# Mutations at an antibody interface with a Spongiibacter TIGR02647 protein

A glycine begins the short strand at the heart of this site, its backbone open to pairing with an antibody loop. The target is the TIGR02647 family protein from Spongiibacter sp. IMCC21906, and the binder is an antibody Fv. All structures and effects come from comparing computed predictions, not from measurement.

Target sequence: MRLQHEILEELRLLAQFNPDSTLEGIKVHHTAEASMVEASERLYAKGMVSQPDGGYLTLRGQEAVQHLDNVLSLLDCAIAHH

Starting design: VH: QVQLQESGPGLVKPSETLSLTCTVSGGSFIGYLSYWGWIRQPPGKGLEWIGSIRQLEGTNYNPSLKSRVTISVDTSKNQFSLKMNSMTAADTAVYYCARLGSYLIFSPGSSSQHWFDYWGQGTLVTVSS VL: QSALTQPPSVSGAPGQRVAISCTGSSANIGGGSFVHWYQQLPRTAPKLLIYGNSNRPSGVPDRFSGSQSGTSASLVITGLQPEDEADYFCQSLDISLKETVFGTGTKVTVL

Numbering is sequential along each chain. In the starting model, heavy-chain Ser102, Leu104 and Phe106 of CDR-H3 pair their backbones with target Gly25, Lys27 and His29. Heavy-chain Tyr32 and Leu33 of CDR-H1 lie against the helix bearing target Asp69, while heavy-chain Arg54 of CDR-H2 reaches the backbone of target Ala15 and Gln16. Each trial modifies the working design, meaning the best so far, and is compared with it.

## Trial 1: heavy-chain S107D

S107D is predicted to leave binding about unchanged. Serine and aspartate both rest against target His29 from this CDR-H3 position, and the added charge finds no new partner. The working design keeps serine.

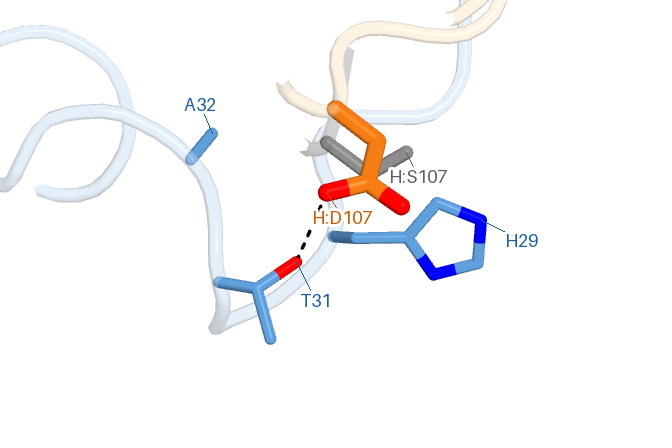
Heavy-chain S107D beside target His29, Thr31 and Ala32, with the old side chain gray, the new one orange and target residues blue. Here and below, any dashes link polar atoms that lie close in one sampled model; some don't hold up in repeat predictions, and the text doesn't count them.

## Trial 2: heavy-chain Y103F

For the Y103F variant, computed affinity holds steady. Either ring lies against target Gly25, Ile26, Lys27 and Tyr56. Removing the hydroxyl costs a hydrogen bond to the Ile26 backbone, and heavy-chain Arg54 loses its bond to the target Gln16 backbone. The hydroxyl thus appears dispensable, but the mutation is not carried forward.

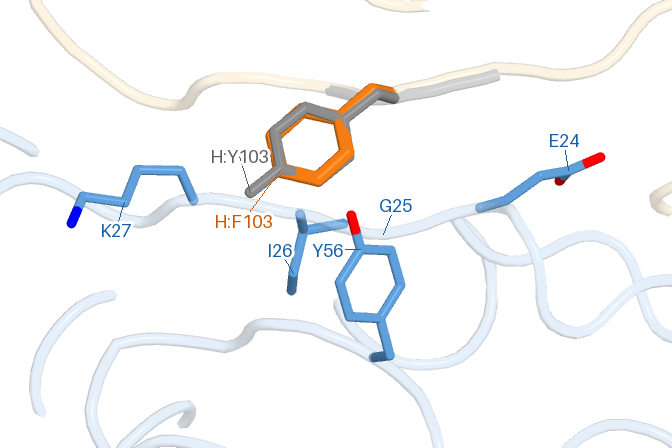
Heavy-chain Y103F with target Gly25, Ile26, Lys27 and Tyr56.

## Trial 3: heavy-chain L33W

The L33W variant is expected to bind less strongly. Leucine touches target Ala15 and Asp69, whereas tryptophan leaves Ala15, spans Pro19, Asp69 and Leu72, and hydrogen-bonds to Asp69.

New contacts form elsewhere, but heavy-chain Tyr32 loses its backbone hydrogen bonds to target Asp69 and Ser73, as does heavy-chain Leu100 to target Asn18. The bulky indole may disturb how CDR-H1 sits on the helix. Leucine stays.

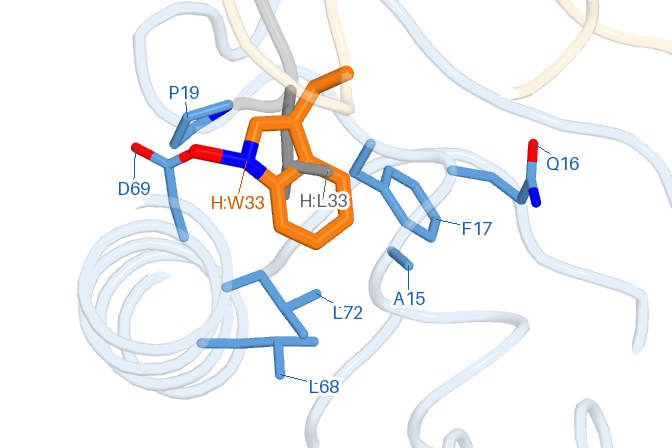
Heavy-chain L33W among target Ala15, Pro19, Asp69 and Leu72.

## Trial 4: heavy-chain S102D/Y103T

Predicted affinity following S102D/Y103T decreases sharply relative to the working design. Heavy-chain Ser102 normally makes backbone hydrogen bonds with target Glu24 and Gly25, while the neighbouring tyrosine covers the strand.

The variant cannot be placed reliably, so its contacts are unknown. Aspartate might repel target Glu24, and threonine offers far less surface than a ring, but the two effects cannot be separated. Neither mutation is kept.

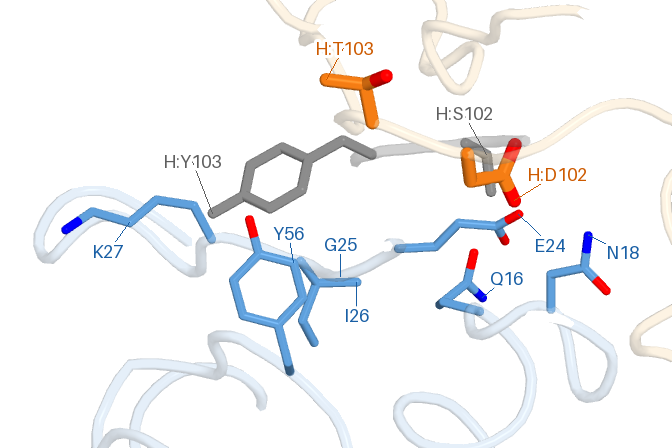
Heavy-chain S102D/Y103T laid onto the earlier design's pose, with target Glu24, Gly25, Ile26, Lys27 and Tyr56.

## Trial 5: heavy-chain L33A/S34Y

With L33A/S34Y introduced, modelled affinity falls. Alanine only grazes target Ala15, Phe17 and Pro19, giving up leucine's hold on Asp69. Tyrosine replaces a serine that scarcely reaches the target, packing against Asn18 and Pro19 and hydrogen-bonding to Asn18 and Asp20.

The binder also shifts. Heavy-chain Tyr32 loses its backbone bonds to the helix, and heavy-chain Arg54 trades its bond to the target Ala15 backbone for one to Gln16. The new contacts apparently fail to compensate, though either mutation could be responsible. Both are dropped.

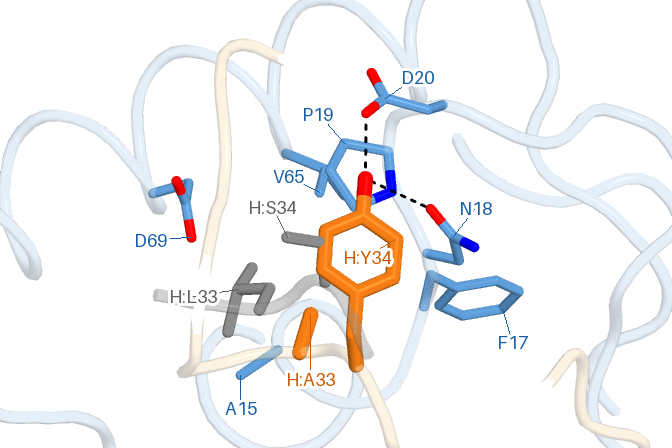
Heavy-chain L33A/S34Y with target Ala15, Asn18, Pro19, Asp20 and Asp69.

## Trial 6: heavy-chain R54I

Modelling suggests that, upon R54I, the binder loses much of its affinity. Arginine donates hydrogen bonds to the backbone of target Ala15 and Gln16, at a helix end where carbonyls tend to be available. No dependable arrangement emerges for the variant, plausibly because isoleucine has neither the reach nor the donor groups. Arginine remains.

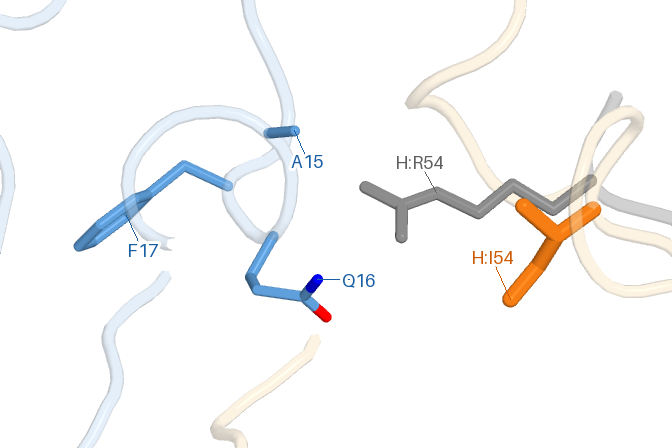
Heavy-chain R54I with target Ala15, Gln16 and Phe17.

## Trial 7: light-chain Y51W

Y51W is predicted to make little difference to binding. This framework tyrosine rests on target Leu23, which tryptophan merely brushes. Heavy-chain Ser102 also loses its backbone pairing with target Gly25, and heavy-chain Tyr103 its contact with target Tyr56. The contacts do not explain why these losses are tolerated. The working design is unchanged.

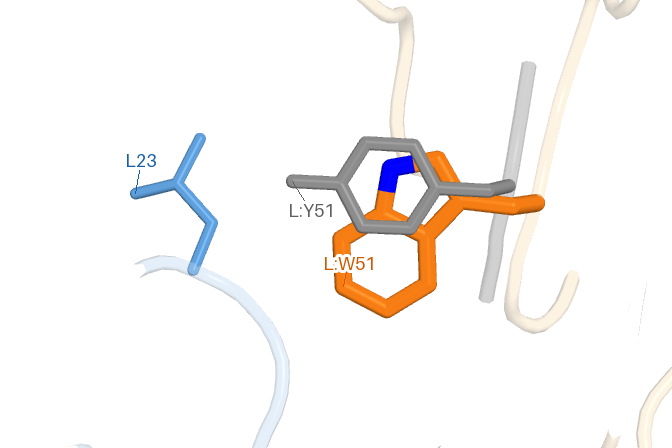
Light-chain Y51W beside target Leu23.

## Trial 8: heavy-chain L33I

For the L33I variant, computed affinity declines. Isoleucine preserves the contacts with target Ala15 and Asp69 and adds Leu68 and Leu72, while heavy-chain Ile30 gains packing nearby. However, heavy-chain Tyr32 loses its backbone bond to target Ser73, and heavy-chain Tyr103 leaves target Tyr56.

Branching closer to the backbone may suit this spot less well than leucine's shape, even though more residues touch. The mutation is set aside.

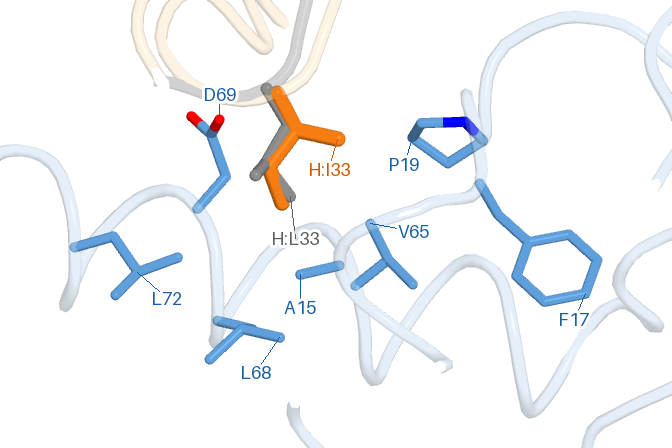
Heavy-chain L33I among target Ala15, Leu68, Asp69 and Leu72.

## Trial 9: heavy-chain R54Q

The R54Q variant is expected to bind more weakly. Arginine's bonds to the target Ala15 and Gln16 backbone disappear, and glutamine finds no lasting contact. Heavy-chain Tyr32 again loses its bond to target Ser73. Together with R54I, this suggests that polarity alone is insufficient and that arginine's length or charge matters. Arginine is retained.

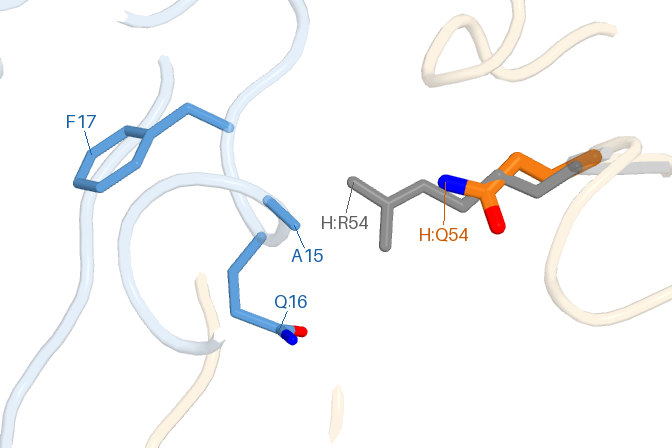
Heavy-chain R54Q with target Ala15, Gln16 and Phe17.

## Trial 10: heavy-chain L104V

Predicted affinity following L104V increases greatly over the working design. Valine keeps the backbone pairing with target Gly25 and Lys27 but gives up leucine's packing against Gln16 and Ile26. Heavy-chain Tyr103 also loses touch with target Tyr56.

Contacts alone do not account for the gain. One plausible reason is that β-branched valine favors an extended backbone, helping CDR-H3 adopt the shape needed for strand pairing. L104V enters the working design.

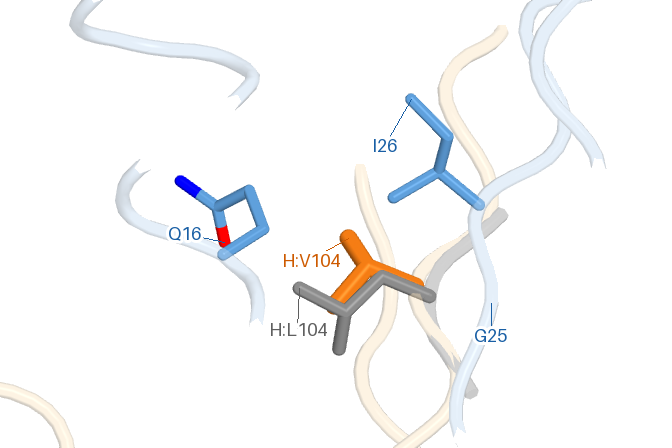
Heavy-chain L104V with target Gln16, Gly25 and Ile26.

## Trial 11: heavy-chain I105F

With I105F introduced, modelled affinity stays about level. Isoleucine only skims target Lys27 and His29, whereas phenylalanine lies against both. Heavy-chain Ser107 meanwhile loses its contact with target His29, so the changes may offset each other. Isoleucine stays.

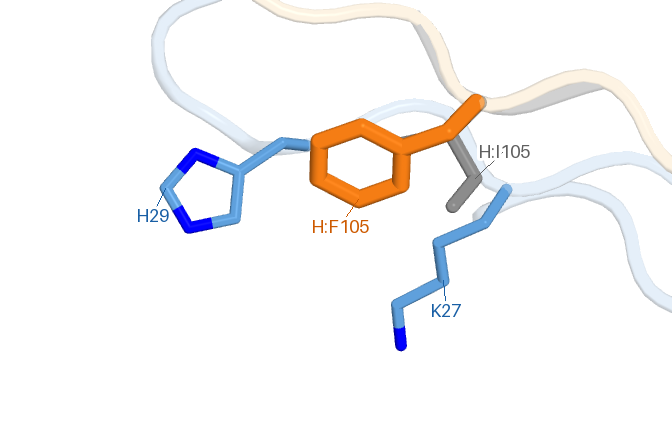
Heavy-chain I105F beside target Lys27 and His29.

## Trial 12: heavy-chain G31R/Y103F

Modelling suggests that the binder gains affinity upon G31R/Y103F. In CDR-H1, glycine hardly meets target Asp69 and Ser73, while arginine packs against Pro19 and Asp69 and forms a salt bridge with Asp20. Phenylalanine keeps tyrosine's strand contacts and regains target Tyr56. Backbone bonds from heavy-chain Tyr32 to target Ser73 and from heavy-chain Leu100 to target Asn18 are lost.

A positive side chain suits this acidic patch, and Y103F alone is neutral in trial 2, which points toward arginine. That trial lacks L104V, however, so the credit remains uncertain. Both mutations join the working design.

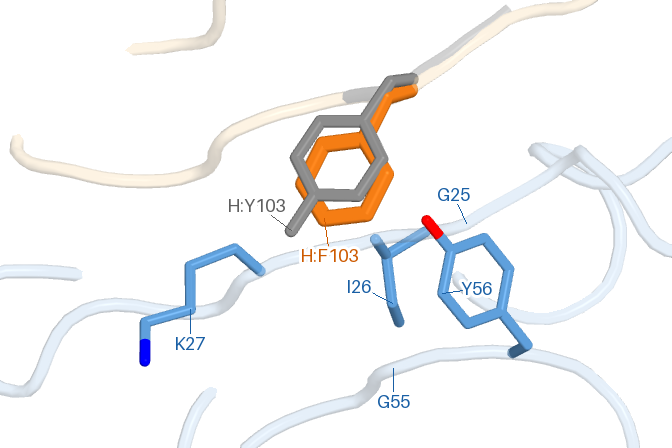
Heavy-chain Y103F with target Gly25, Ile26, Lys27, Gly55 and Tyr56.

## Trial 13: heavy-chain S107G/D117N

S107G/D117N is predicted to weaken binding. Serine's packing against target His29 dwindles to glancing contact with His29 and Ala32. Asparagine gains a hydrogen bond to target Glu24, where aspartate only brushes Ser21 and Leu23. Glycine may loosen the end of the paired strand, but neither mutation is tested alone. Neither is adopted.

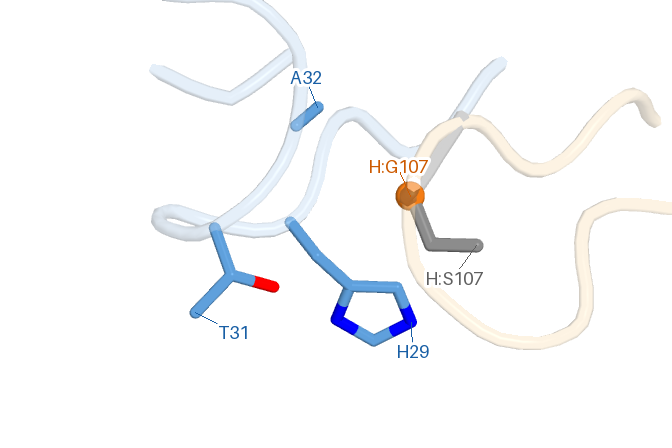
Heavy-chain S107G with target His29, Thr31 and Ala32.

## Trial 14: heavy-chain L33I

For L33I on the updated working design, computed affinity declines steeply. Isoleucine again keeps target Ala15 and Asp69 and adds Leu68 and Leu72. Heavy-chain Ser28 gains a hydrogen bond to target Asp20, but heavy-chain Arg54 loses the bond it now makes to the target Phe17 backbone, and heavy-chain Asp117 approaches the like-charged target Glu24.

The side effects differ from those in trial 8, suggesting that the shared problem is isoleucine's local fit. Leucine is kept.

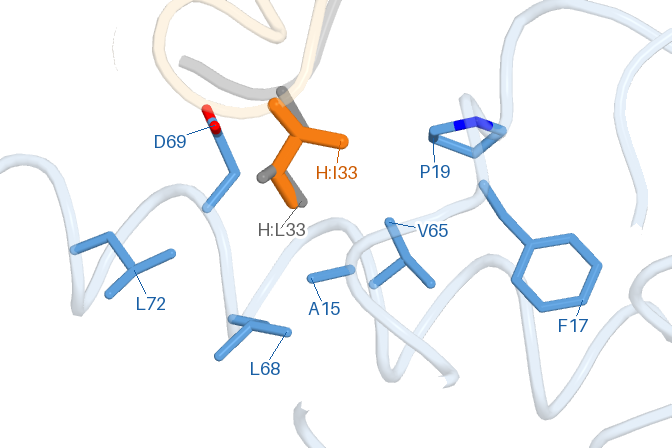
Heavy-chain L33I with target Ala15, Phe17, Leu68, Asp69 and Leu72.

## Trial 15: heavy-chain F106Y/S107D

The F106Y/S107D variant is expected to bind far less strongly. Phenylalanine sits among target Leu13, Gln16, Ile26 and Val28. Tyrosine preserves the backbone pairing but exchanges target Ile26 for Met36. Aspartate, like serine, touches target His29, while heavy-chain Asp117 again nears target Glu24.

S107D alone is neutral in the starting design, so a hydroxyl in a largely nonpolar pocket is the likelier cause. F106Y is not isolated, though, and the background has changed. Both mutations are rejected.

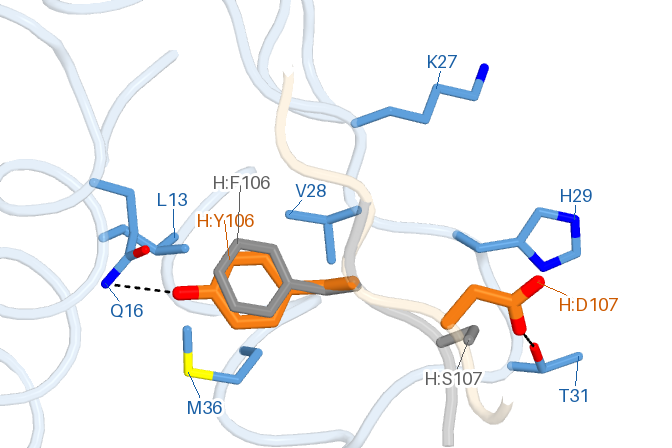
Heavy-chain F106Y/S107D with target Leu13, Gln16, Val28, His29 and Met36.

## Heavy-chain G31R/Y103F/L104V

The best design overall carries heavy-chain G31R/Y103F/L104V with an unchanged light chain. It is predicted to bind far better than the starting design, and its interface is modelled with confidence.

Final design: VH: QVQLQESGPGLVKPSETLSLTCTVSGGSFIRYLSYWGWIRQPPGKGLEWIGSIRQLEGTNYNPSLKSRVTISVDTSKNQFSLKMNSMTAADTAVYYCARLGSFVIFSPGSSSQHWFDYWGQGTLVTVSS VL: QSALTQPPSVSGAPGQRVAISCTGSSANIGGGSFVHWYQQLPRTAPKLLIYGNSNRPSGVPDRFSGSQSGTSASLVITGLQPEDEADYFCQSLDISLKETVFGTGTKVTVL

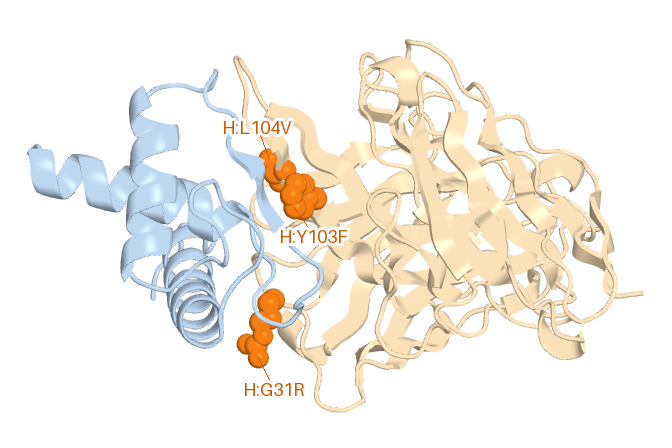
The whole final complex, with the target pale blue, the binder pale orange and the side chains that differ from the start as orange spheres.

## What this target wants from a binder

The predictions favor a CDR-H3 that pairs its backbone with target Gly25, Lys27 and His29. Along that heavy-chain stretch, they favor valine over leucine at 104, an aromatic ring at 103 with no need for a hydroxyl, and probably phenylalanine at 106. Elsewhere on the heavy chain, they favor leucine at 33 against target Ala15 and Asp69, arginine at 54 to reach the target backbone, and probably arginine at 31 beside target Asp20.

They argue against tryptophan or isoleucine at heavy-chain 33, shorter uncharged residues at 54, and the heavy-chain pairs L33A/S34Y, S102D/Y103T, S107G/D117N and F106Y/S107D. Larger rings at heavy-chain 105 or light-chain 51 bring no predicted benefit. At this site, the predictions appear to reward suitable side-chain shape and charge more than added contact.